Scientist: The target is LYR motif-containing protein 2 from Agaricomycetes: MQELTLKHFILKQRVINLYRQAARACRTIPDRQTRRETLSWIRIEFERNRYIHDTAVIEDKLATGIRELRRSLPGMDFTSSSTRR

The starting binder is an antibody Fv: VH: EVQLLESGGGLVQPGGSLRLSCAASGFTFSSYTMSWVRQAPGKGLEWVSSIDSGDGSTYYADSVKGRFTISRDNSKNTLYLQMNSLRAEDTAVYYCARGTPGSLFRTYGMDVWGQGTTVTVSS VL: QAVLTQPASLSASPGASASLTCTLRSGISVSKYMIYWYQQKPGSPPQYLLRYFNNYFKQQGSGVPSRFSGSKDASANAGILLISGLQSEDEADYYCMIGHDNGWVFGGGTKLTVL

A model of the two together, with the target as the first chain:
Amino acid sequence: MQELTLKHFILKQRVINLYRQAARACRTIPDRQTRRETLSWIRIEFERNRYIHDTAVIEDKLATGIRELRRSLPGMDFTSSSTRR
Amino acid sequence: EVQLLESGGGLVQPGGSLRLSCAASGFTFSSYTMSWVRQAPGKGLEWVSSIDSGDGSTYYADSVKGRFTISRDNSKNTLYLQMNSLRAEDTAVYYCARGTPGSLFRTYGMDVWGQGTTVTVSS
Amino acid sequence: QAVLTQPASLSASPGASASLTCTLRSGISVSKYMIYWYQQKPGSPPQYLLRYFNNYFKQQGSGVPSRFSGSKDASANAGILLISGLQSEDEADYYCMIGHDNGWVFGGGTKLTVL
């Protein structure tokens, strides 16, 4: 088992917050089925990253992950307090 | 400037081995999923293998499983493909490709491609 | 049984539109997949054009003209690349791609000829 540090826990929380921000952005999609499909796709992709323990990798994915979501999911631009890092 | 440069291709007999390399520059190599994609002469694109960032999980097309091994050396910014038990149908241009920038998504696509290295398997 | 099927060729006139299809096999639904599109000209590696999941979750490649766009036809179980205002430089091979079974799958490619 890899040793977990305070930095790992802080970064894990930031990943969860980014996912929650993306989920909030999906609520701006008017069609219920389209919302469910979009969020389902995003959730599956976030879950594939849950075991990353290298803090430099986690930081890099966080620093660029919000950019990538904003390029693909325009509702990210309308979420307010939950868009902070 | 992001760059990928493949090397190690050549002519080899069936049953032989080759090791391909892909030198990466201009980005944080260790943060990206990396892939090999091949294209036989006059044919379409075929995904060969990928290696994730982080835990280094590897994935292979059924056509190469058990014969090819993808690996990476993050200290050298280099991606490798060890190809064993080569067959005529492995003849192709092999491209090194990077996943799209900084995404949390496993299905990031491939936004940067090298120029390719040619592997010919022939008696 | 190919996962993705594309017509081998398509011709269209300059200024017209071309609609390139990428059909998923039965048993998998286009509604569940991000569809990636690539352009390849002779002697060159492929270049990323765009990805499309739906109108609210999509991304245009850097420098790719807006006349390239993605969509889906649910009744045909297909992703679609639309190229409007065709120009001679759009003559190329076009590939669709999806993430499937922990890997990537390409379609067979469509050769677009601009007459």

Where do they meet?

Colleague: On a mostly helical surface, where Trp41, Ile42, Phe46 and Leu69 lie among charged residues such as Arg48, Lys61 and Glu68. CDR-H3 and CDR-L2 make most of the contacts. H: and L: mark the binder's heavy and light chains, each numbered sequentially; unprefixed residues are the target's. All structures and binding outcomes here are computed, not measured.

Scientist: The first step is H:G102P in CDR-H3, where the glycine backbone hydrogen-bonds to Thr64. How does it stack up against the start?

Colleague: Ahead in predicted binding, so it becomes the running best. Proline rests against Thr64, and its ring may steady the loop.

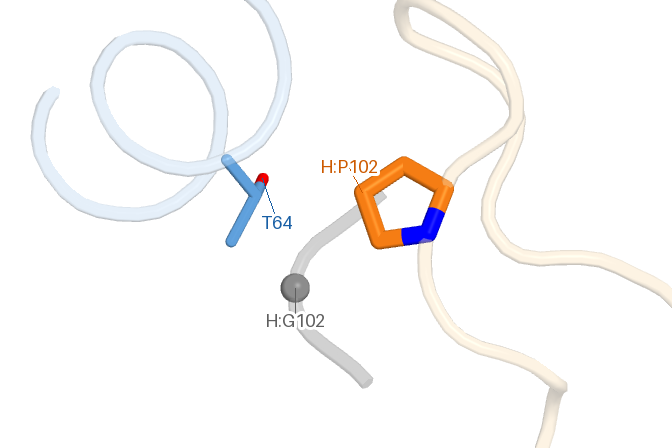
H:G102P beside Thr64, with the old side chain gray, the new one orange and target residues blue. Only one of the repeated predictions is pictured each time, with dashes for its possible hydrogen bonds; the text follows the consensus of the predictions, so the two can differ.

Scientist: L:F53A replaces a CDR-L2 ring lying against Glu37 and Trp41. Does the binder hold on more or less avidly?

Colleague: Far less avidly, the prediction says, and no reliable pose emerges. Alanine probably cannot replace the ring's broad contact with Trp41. Phenylalanine stays.

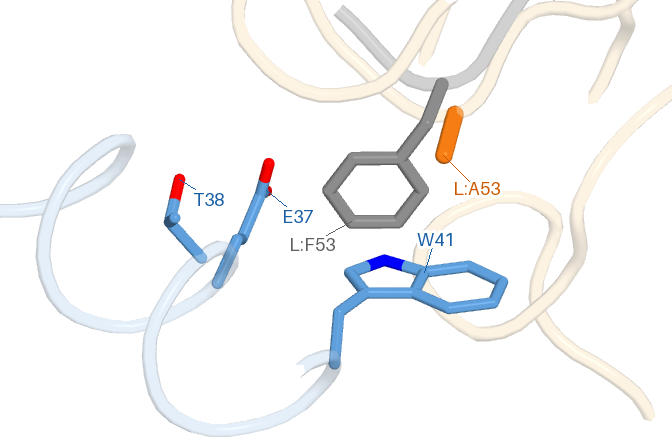
L:F53A with Glu37, Thr38 and Trp41.

Scientist: Next is H:G54Y+H:L104I+H:G109E. In the running best, H:Gly54 of CDR-H2 grazes Val57, H:Leu104 contacts Trp41, Ile42, Glu45 and Leu69, and H:Gly109 has no steady partner. Does binding improve?

Colleague: No, predicted binding is worse, and the set is dropped. Tyrosine meets Val57, while isoleucine sits against Phe46, Asn49, Lys61 and Leu62. H:Glu109 lands near Glu68, so repulsion may contribute, though no swap is isolated.

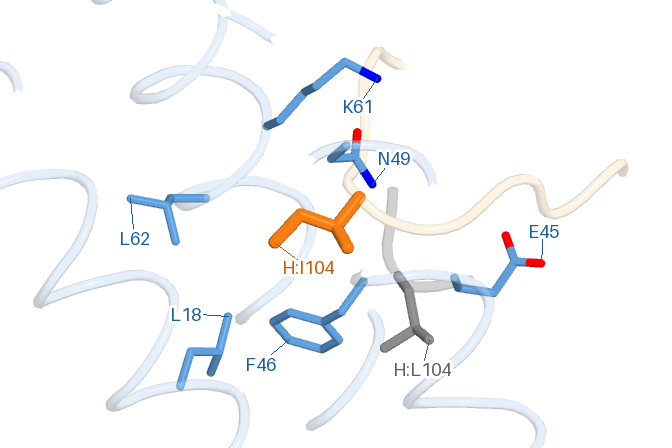
H:L104I among Phe46, Asn49, Lys61 and Leu62.

Scientist: H:L104I+H:F105L+H:R106E changes that leucine and its CDR-H3 neighbors. H:Phe105 touches Leu18, Glu45, Phe46 and Asn49 and bonds to Lys61; H:Arg106 bonds to Glu45 but lies against the like-charged Arg48. Help, hindrance or neither?

Colleague: A predicted help, and all three carry forward. H:Ile104 nestles against Val15, Phe46, Asn49 and Lys61, with backbone hydrogen bonds to the last two. H:Leu105 covers Ile42, Phe46 and Leu69, H:Glu106 hardly reaches the target, and L:Arg51 gains a salt bridge to Glu68. Better hydrophobic fit or relief of repulsion could contribute, but the credit belongs to the set.

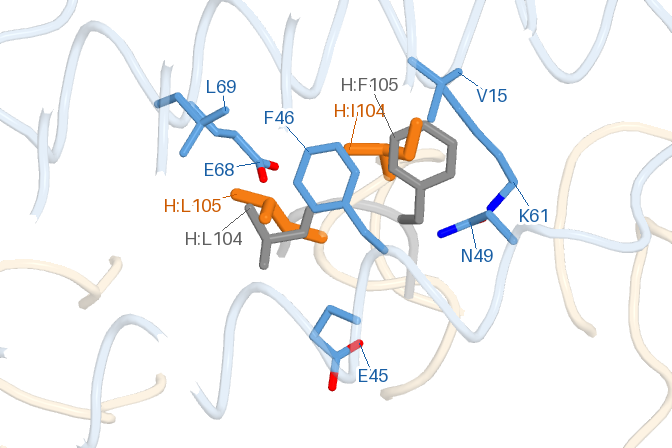
H:L104I+H:F105L with Val15, Phe46, Asn49, Lys61 and Leu69.

Scientist: H:I104V shortens that isoleucine beside Val15 and Phe46. How does it compare with the running best?

Colleague: Roughly level in the prediction, so isoleucine stays. Valine trades Val15 for Leu62 and keeps both backbone bonds, suggesting that either branched side chain suits this pocket.

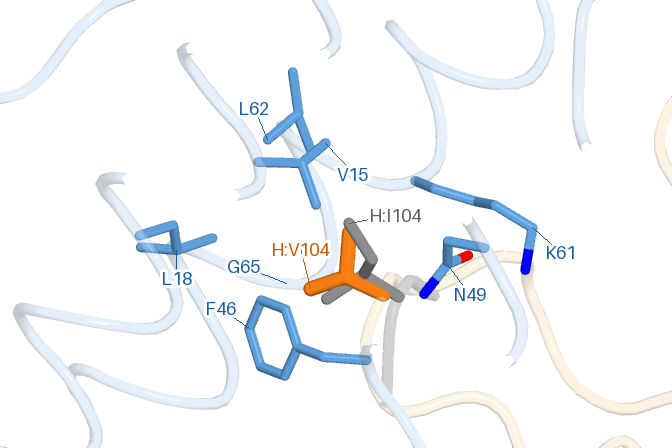
H:I104V among Val15, Phe46, Asn49, Lys61 and Leu62.

Scientist: Now H:L105F+L:R51E+L:F57Y. H:Leu105 covers its hydrophobic patch, framework residue L:Arg51 pairs with Glu68, and L:Phe57 spans Thr38, Trp41, Ile42, Leu69, Ser72 and Leu73. Tighter or looser?

Colleague: Much looser, as modelled, with no dependable pose, so none is kept. Turning a salt bridge into two facing acids is a plausible cause, though a hydroxyl in a largely nonpolar contact could also cost.

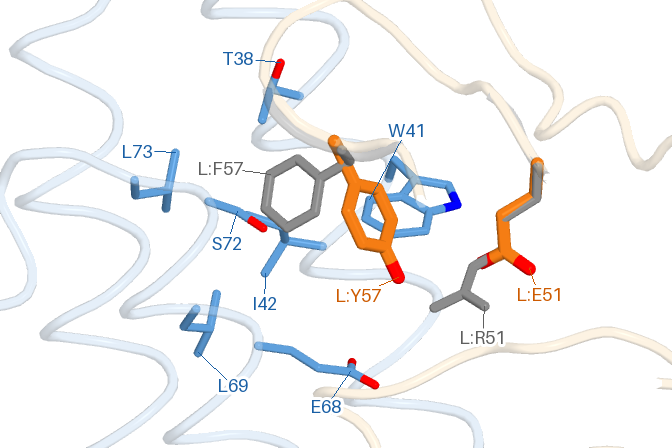
L:F57Y+L:R51E laid onto the earlier pose, near Trp41, Glu68 and Leu73.

Scientist: In H:S31I+H:S103Y+L:K58Q, H:Ser31 of CDR-H1 starts out hydrogen-bonded to Asp60. H:Ser103 touches Thr64 and bonds to Glu68 and, through backbone, Lys61. L:Lys58 has no stable contact. Does this bind better?

Colleague: No, predicted binding falls sharply, and the set is discarded. H:Tyr103 lies against Trp41, Glu68, Leu69 and Ser72, H:Ile31 meets Asp60 and Lys61, and L:Gln58 skims Arg71 and Ser72. The pose shifts, and H:Ile104 loses its Val15 contact and Asn49 bond. Tyrosine's bulk may be displacing the loop.

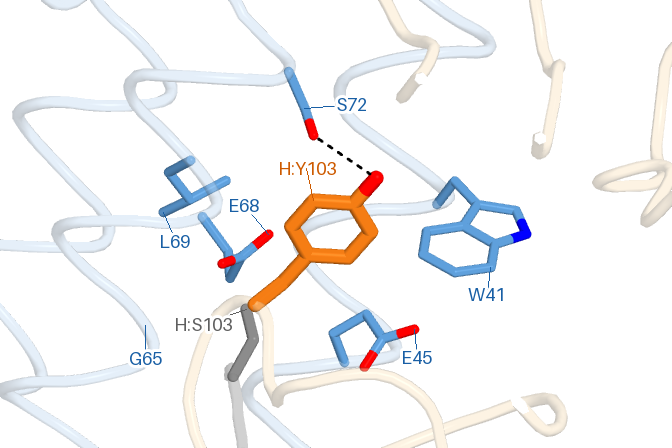
H:S103Y with Trp41, Glu68, Leu69 and Ser72.

Scientist: H:S31A+H:S103R+L:S31G replaces the same two bonding serines, plus a CDR-L1 serine that brushes Glu37. Your verdict?

Colleague: A large hindrance to predicted binding, so the serines remain. H:Arg103 forms a salt bridge with Glu68 but approaches Arg71 and loses the Lys61 bond. Alanine gives up the Asp60 bond, while glycine still brushes Glu37. These costs probably outweigh the new charge pair.

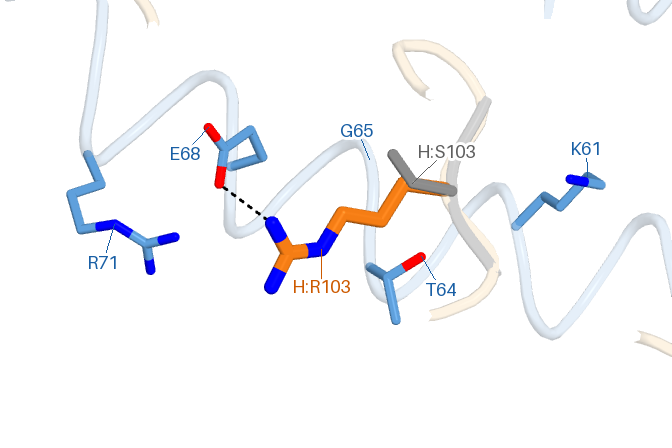
H:S103R with Lys61, Thr64, Glu68 and Arg71.

Scientist: Take H:S30E+H:S103Y+L:N54T. H:Ser30 grazes Val57, H:Ser103 links Lys61 and Glu68, and L:Asn54 hydrogen-bonds to Thr38. Where does this variant stand?

Colleague: Far behind the running best in the prediction, and it is set aside. The pose is too uncertain to read contacts from. Bulk at H:103 is again a suspect, but the other swaps may share the blame.

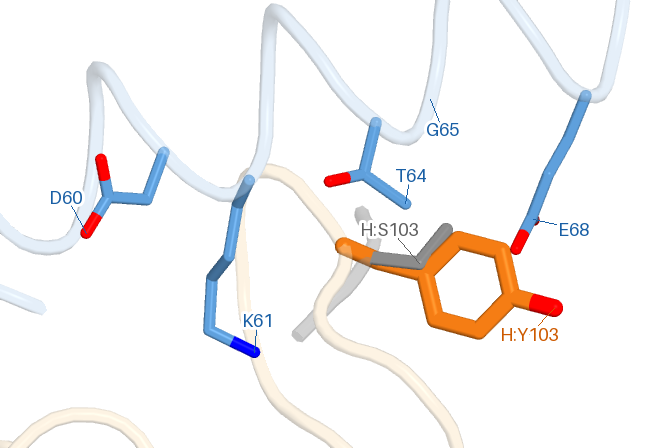
H:S103Y laid onto the earlier pose, near Lys61, Thr64 and Glu68.

Scientist: H:P102Y replaces the proline, which now has a backbone hydrogen bond to Thr64. More avid or less?

Colleague: Less avid, as computed, so proline stays. Tyrosine keeps that bond, so the contacts don't explain the loss. Proline beating both glycine and tyrosine would fit a benefit from restraining the backbone.

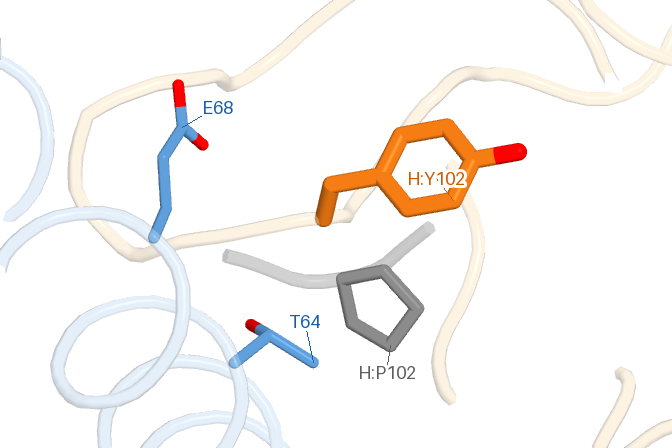
H:P102Y beside Thr64 and Glu68.

Scientist: Consider H:G54H+L:F53Y+L:Y56F. H:Gly54 now just reaches Ile52, and L:Phe53 lies against Glu37 and Trp41. L:Tyr56 contacts Ile29, Thr34 and Pro74, with a backbone bond to Ser72. Does binding go up?

Colleague: No, it is expected to drop steeply, and nothing carries forward. Without a trustworthy pose, the cause is unclear. The CDR-L2 rings may be sensitive to gaining or losing a hydroxyl, or CDR-H2 may need its glycine.

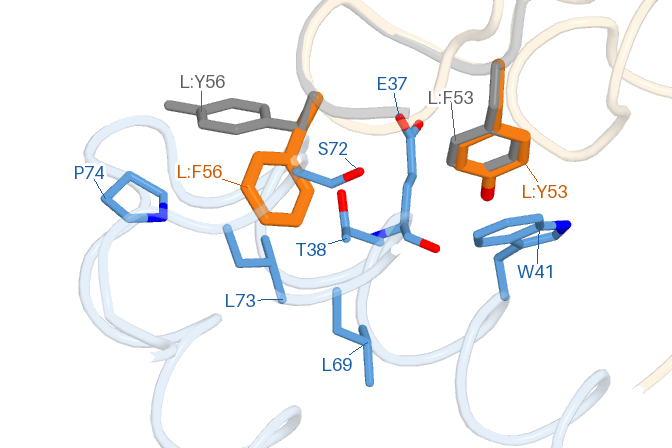
L:Y56F+L:F53Y laid onto the earlier pose, near Glu37, Trp41, Ser72 and Pro74.

Scientist: H:S31K+H:L105F+H:E106R changes the serine bonded to Asp60, the leucine on Ile42, Phe46 and Leu69, and the glutamate skimming Trp41 and Glu45. Does it help or hinder?

Colleague: Neither, really, by prediction, so the running best stands. Lysine forms a salt bridge with Asp60, and phenylalanine spreads across Trp41, Ile42, Glu45, Glu68 and Leu69. Arginine regains its backbone bond to Glu45 but sits beside Arg48, and H:Ile104 loses Val15. Gains and losses may cancel, or each may matter little.

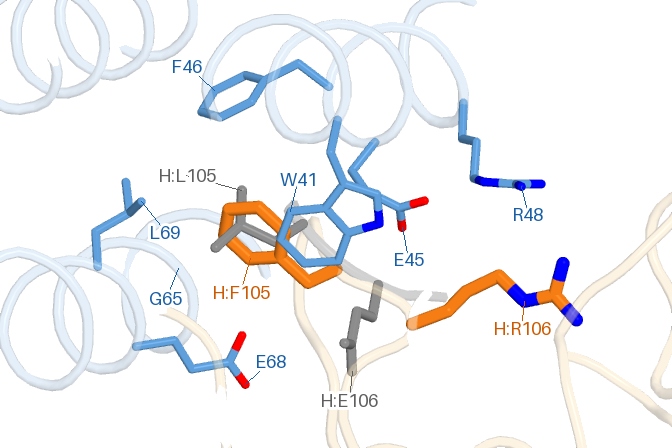
H:L105F+H:E106R with Trp41, Glu45, Arg48 and Leu69.

Scientist: H:S103W alone replaces the serine contacting Lys61, Thr64 and Glu68. How does it stack up?

Colleague: Far behind on predicted binding, so serine is retained. Tryptophan moves over to Asn49, Ile52 and Lys61, abandoning the Glu68 bond, while L:Tyr56 loses its Ser72 bond and L:Phe57 loses Leu69. This step isolates the position and suggests that seating the loop takes a small polar residue, consistent with the tyrosine and arginine variants.

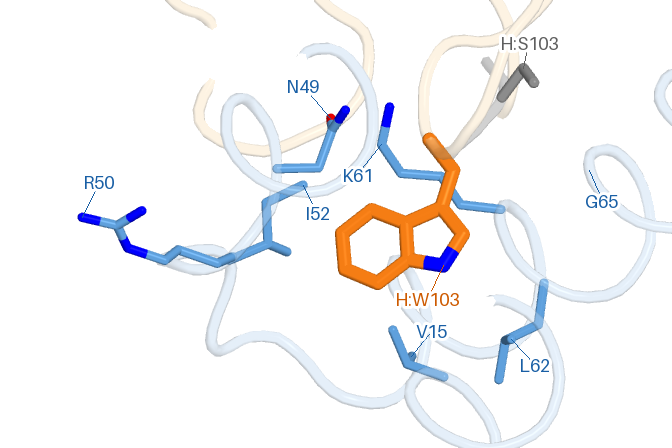
H:S103W with Asn49, Ile52 and Lys61.

Scientist: L:K32M+L:R51K+L:Y56S alters a lysine grazing Trp41, the arginine paired with Glu68, and the tyrosine against Ile29, Thr34 and Pro74. Is binding stronger or weaker?

Colleague: Much weaker, the prediction suggests, with no settled pose, so these are dropped. Serine probably cannot fill the ring's place, and lysine may not reproduce arginine's geometry despite keeping its charge. The effects can't be separated.

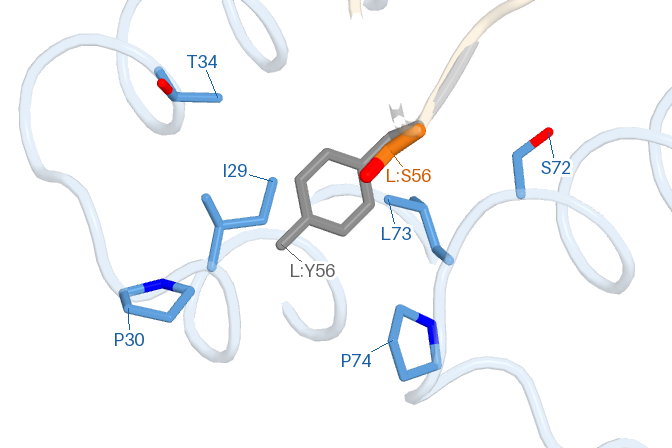
L:Y56S laid onto the earlier pose, near Ile29, Thr34 and Pro74.

Scientist: L:W104R swaps a CDR-L3 tryptophan that has no lasting target contact. Does it bind better?

Colleague: Yes, predicted binding goes up, and the swap is kept. Arginine has no steady contact either, but H:Leu105 gains Trp41, H:Thr107 settles against Arg48, and H:Tyr108 hydrogen-bonds to Arg48. The effect looks indirect, perhaps through a repositioning of CDR-H3.

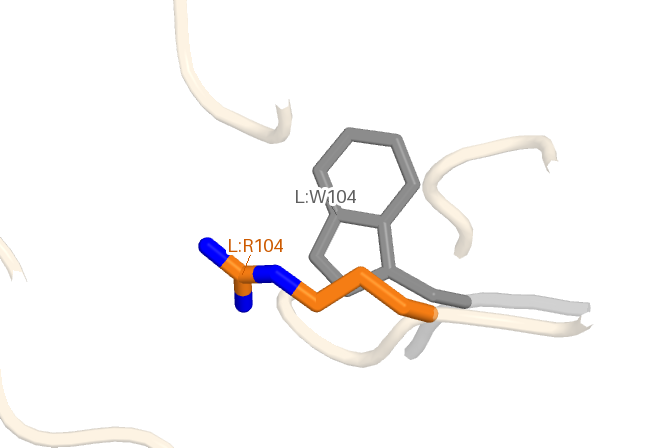
L:W104R, with no target residue close enough to be drawn.

Scientist: Which design is best overall?

Colleague: The one carrying H:G102P+H:L104I+H:F105L+H:R106E+L:W104R. It is predicted to bind far better than the start, with a confidently modelled interface: VH: EVQLLESGGGLVQPGGSLRLSCAASGFTFSSYTMSWVRQAPGKGLEWVSSIDSGDGSTYYADSVKGRFTISRDNSKNTLYLQMNSLRAEDTAVYYCARGTPPSILETYGMDVWGQGTTVTVSS VL: QAVLTQPASLSASPGASASLTCTLRSGISVSKYMIYWYQQKPGSPPQYLLRYFNNYFKQQGSGVPSRFSGSKDASANAGILLISGLQSEDEADYYCMIGHDNGRVFGGGTKLTVL

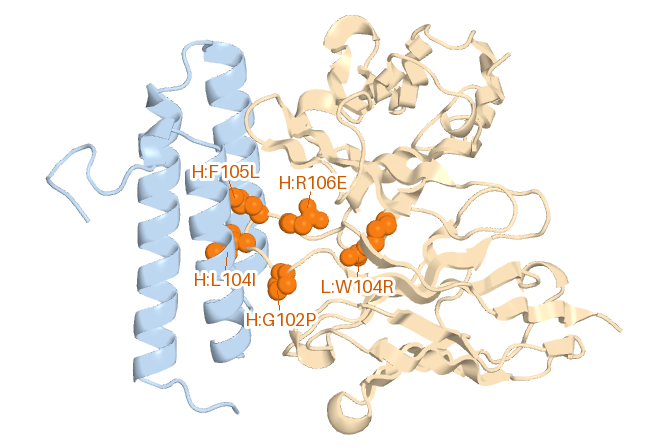
The final complex, with the target pale blue, the binder pale orange and side chains that differ from the start as orange spheres.

Scientist: So what does this target want from a binder?

Colleague: The predictions favor a CDR-H3 with proline at H:102 by Thr64, a small hydrogen-bonding serine at H:103 by Lys61 and Glu68, isoleucine or valine at H:104 against Phe46, and a hydrophobic residue at H:105 over Ile42 and Leu69. The charge preferred at H:106 is unresolved. Arginine is favored over tryptophan at L:104, apparently helping CDR-H3 reach Arg48.

They also favor keeping L:Phe53 and L:Phe57 on Trp41, L:Tyr56 on Ile29 and Thr34, and L:Arg51 opposite Glu68, though of these only L:Phe53 is changed alone. They argue against bulk at H:103, against stripping CDR-L2 of its rings and, more tentatively, against placing acids near Glu68.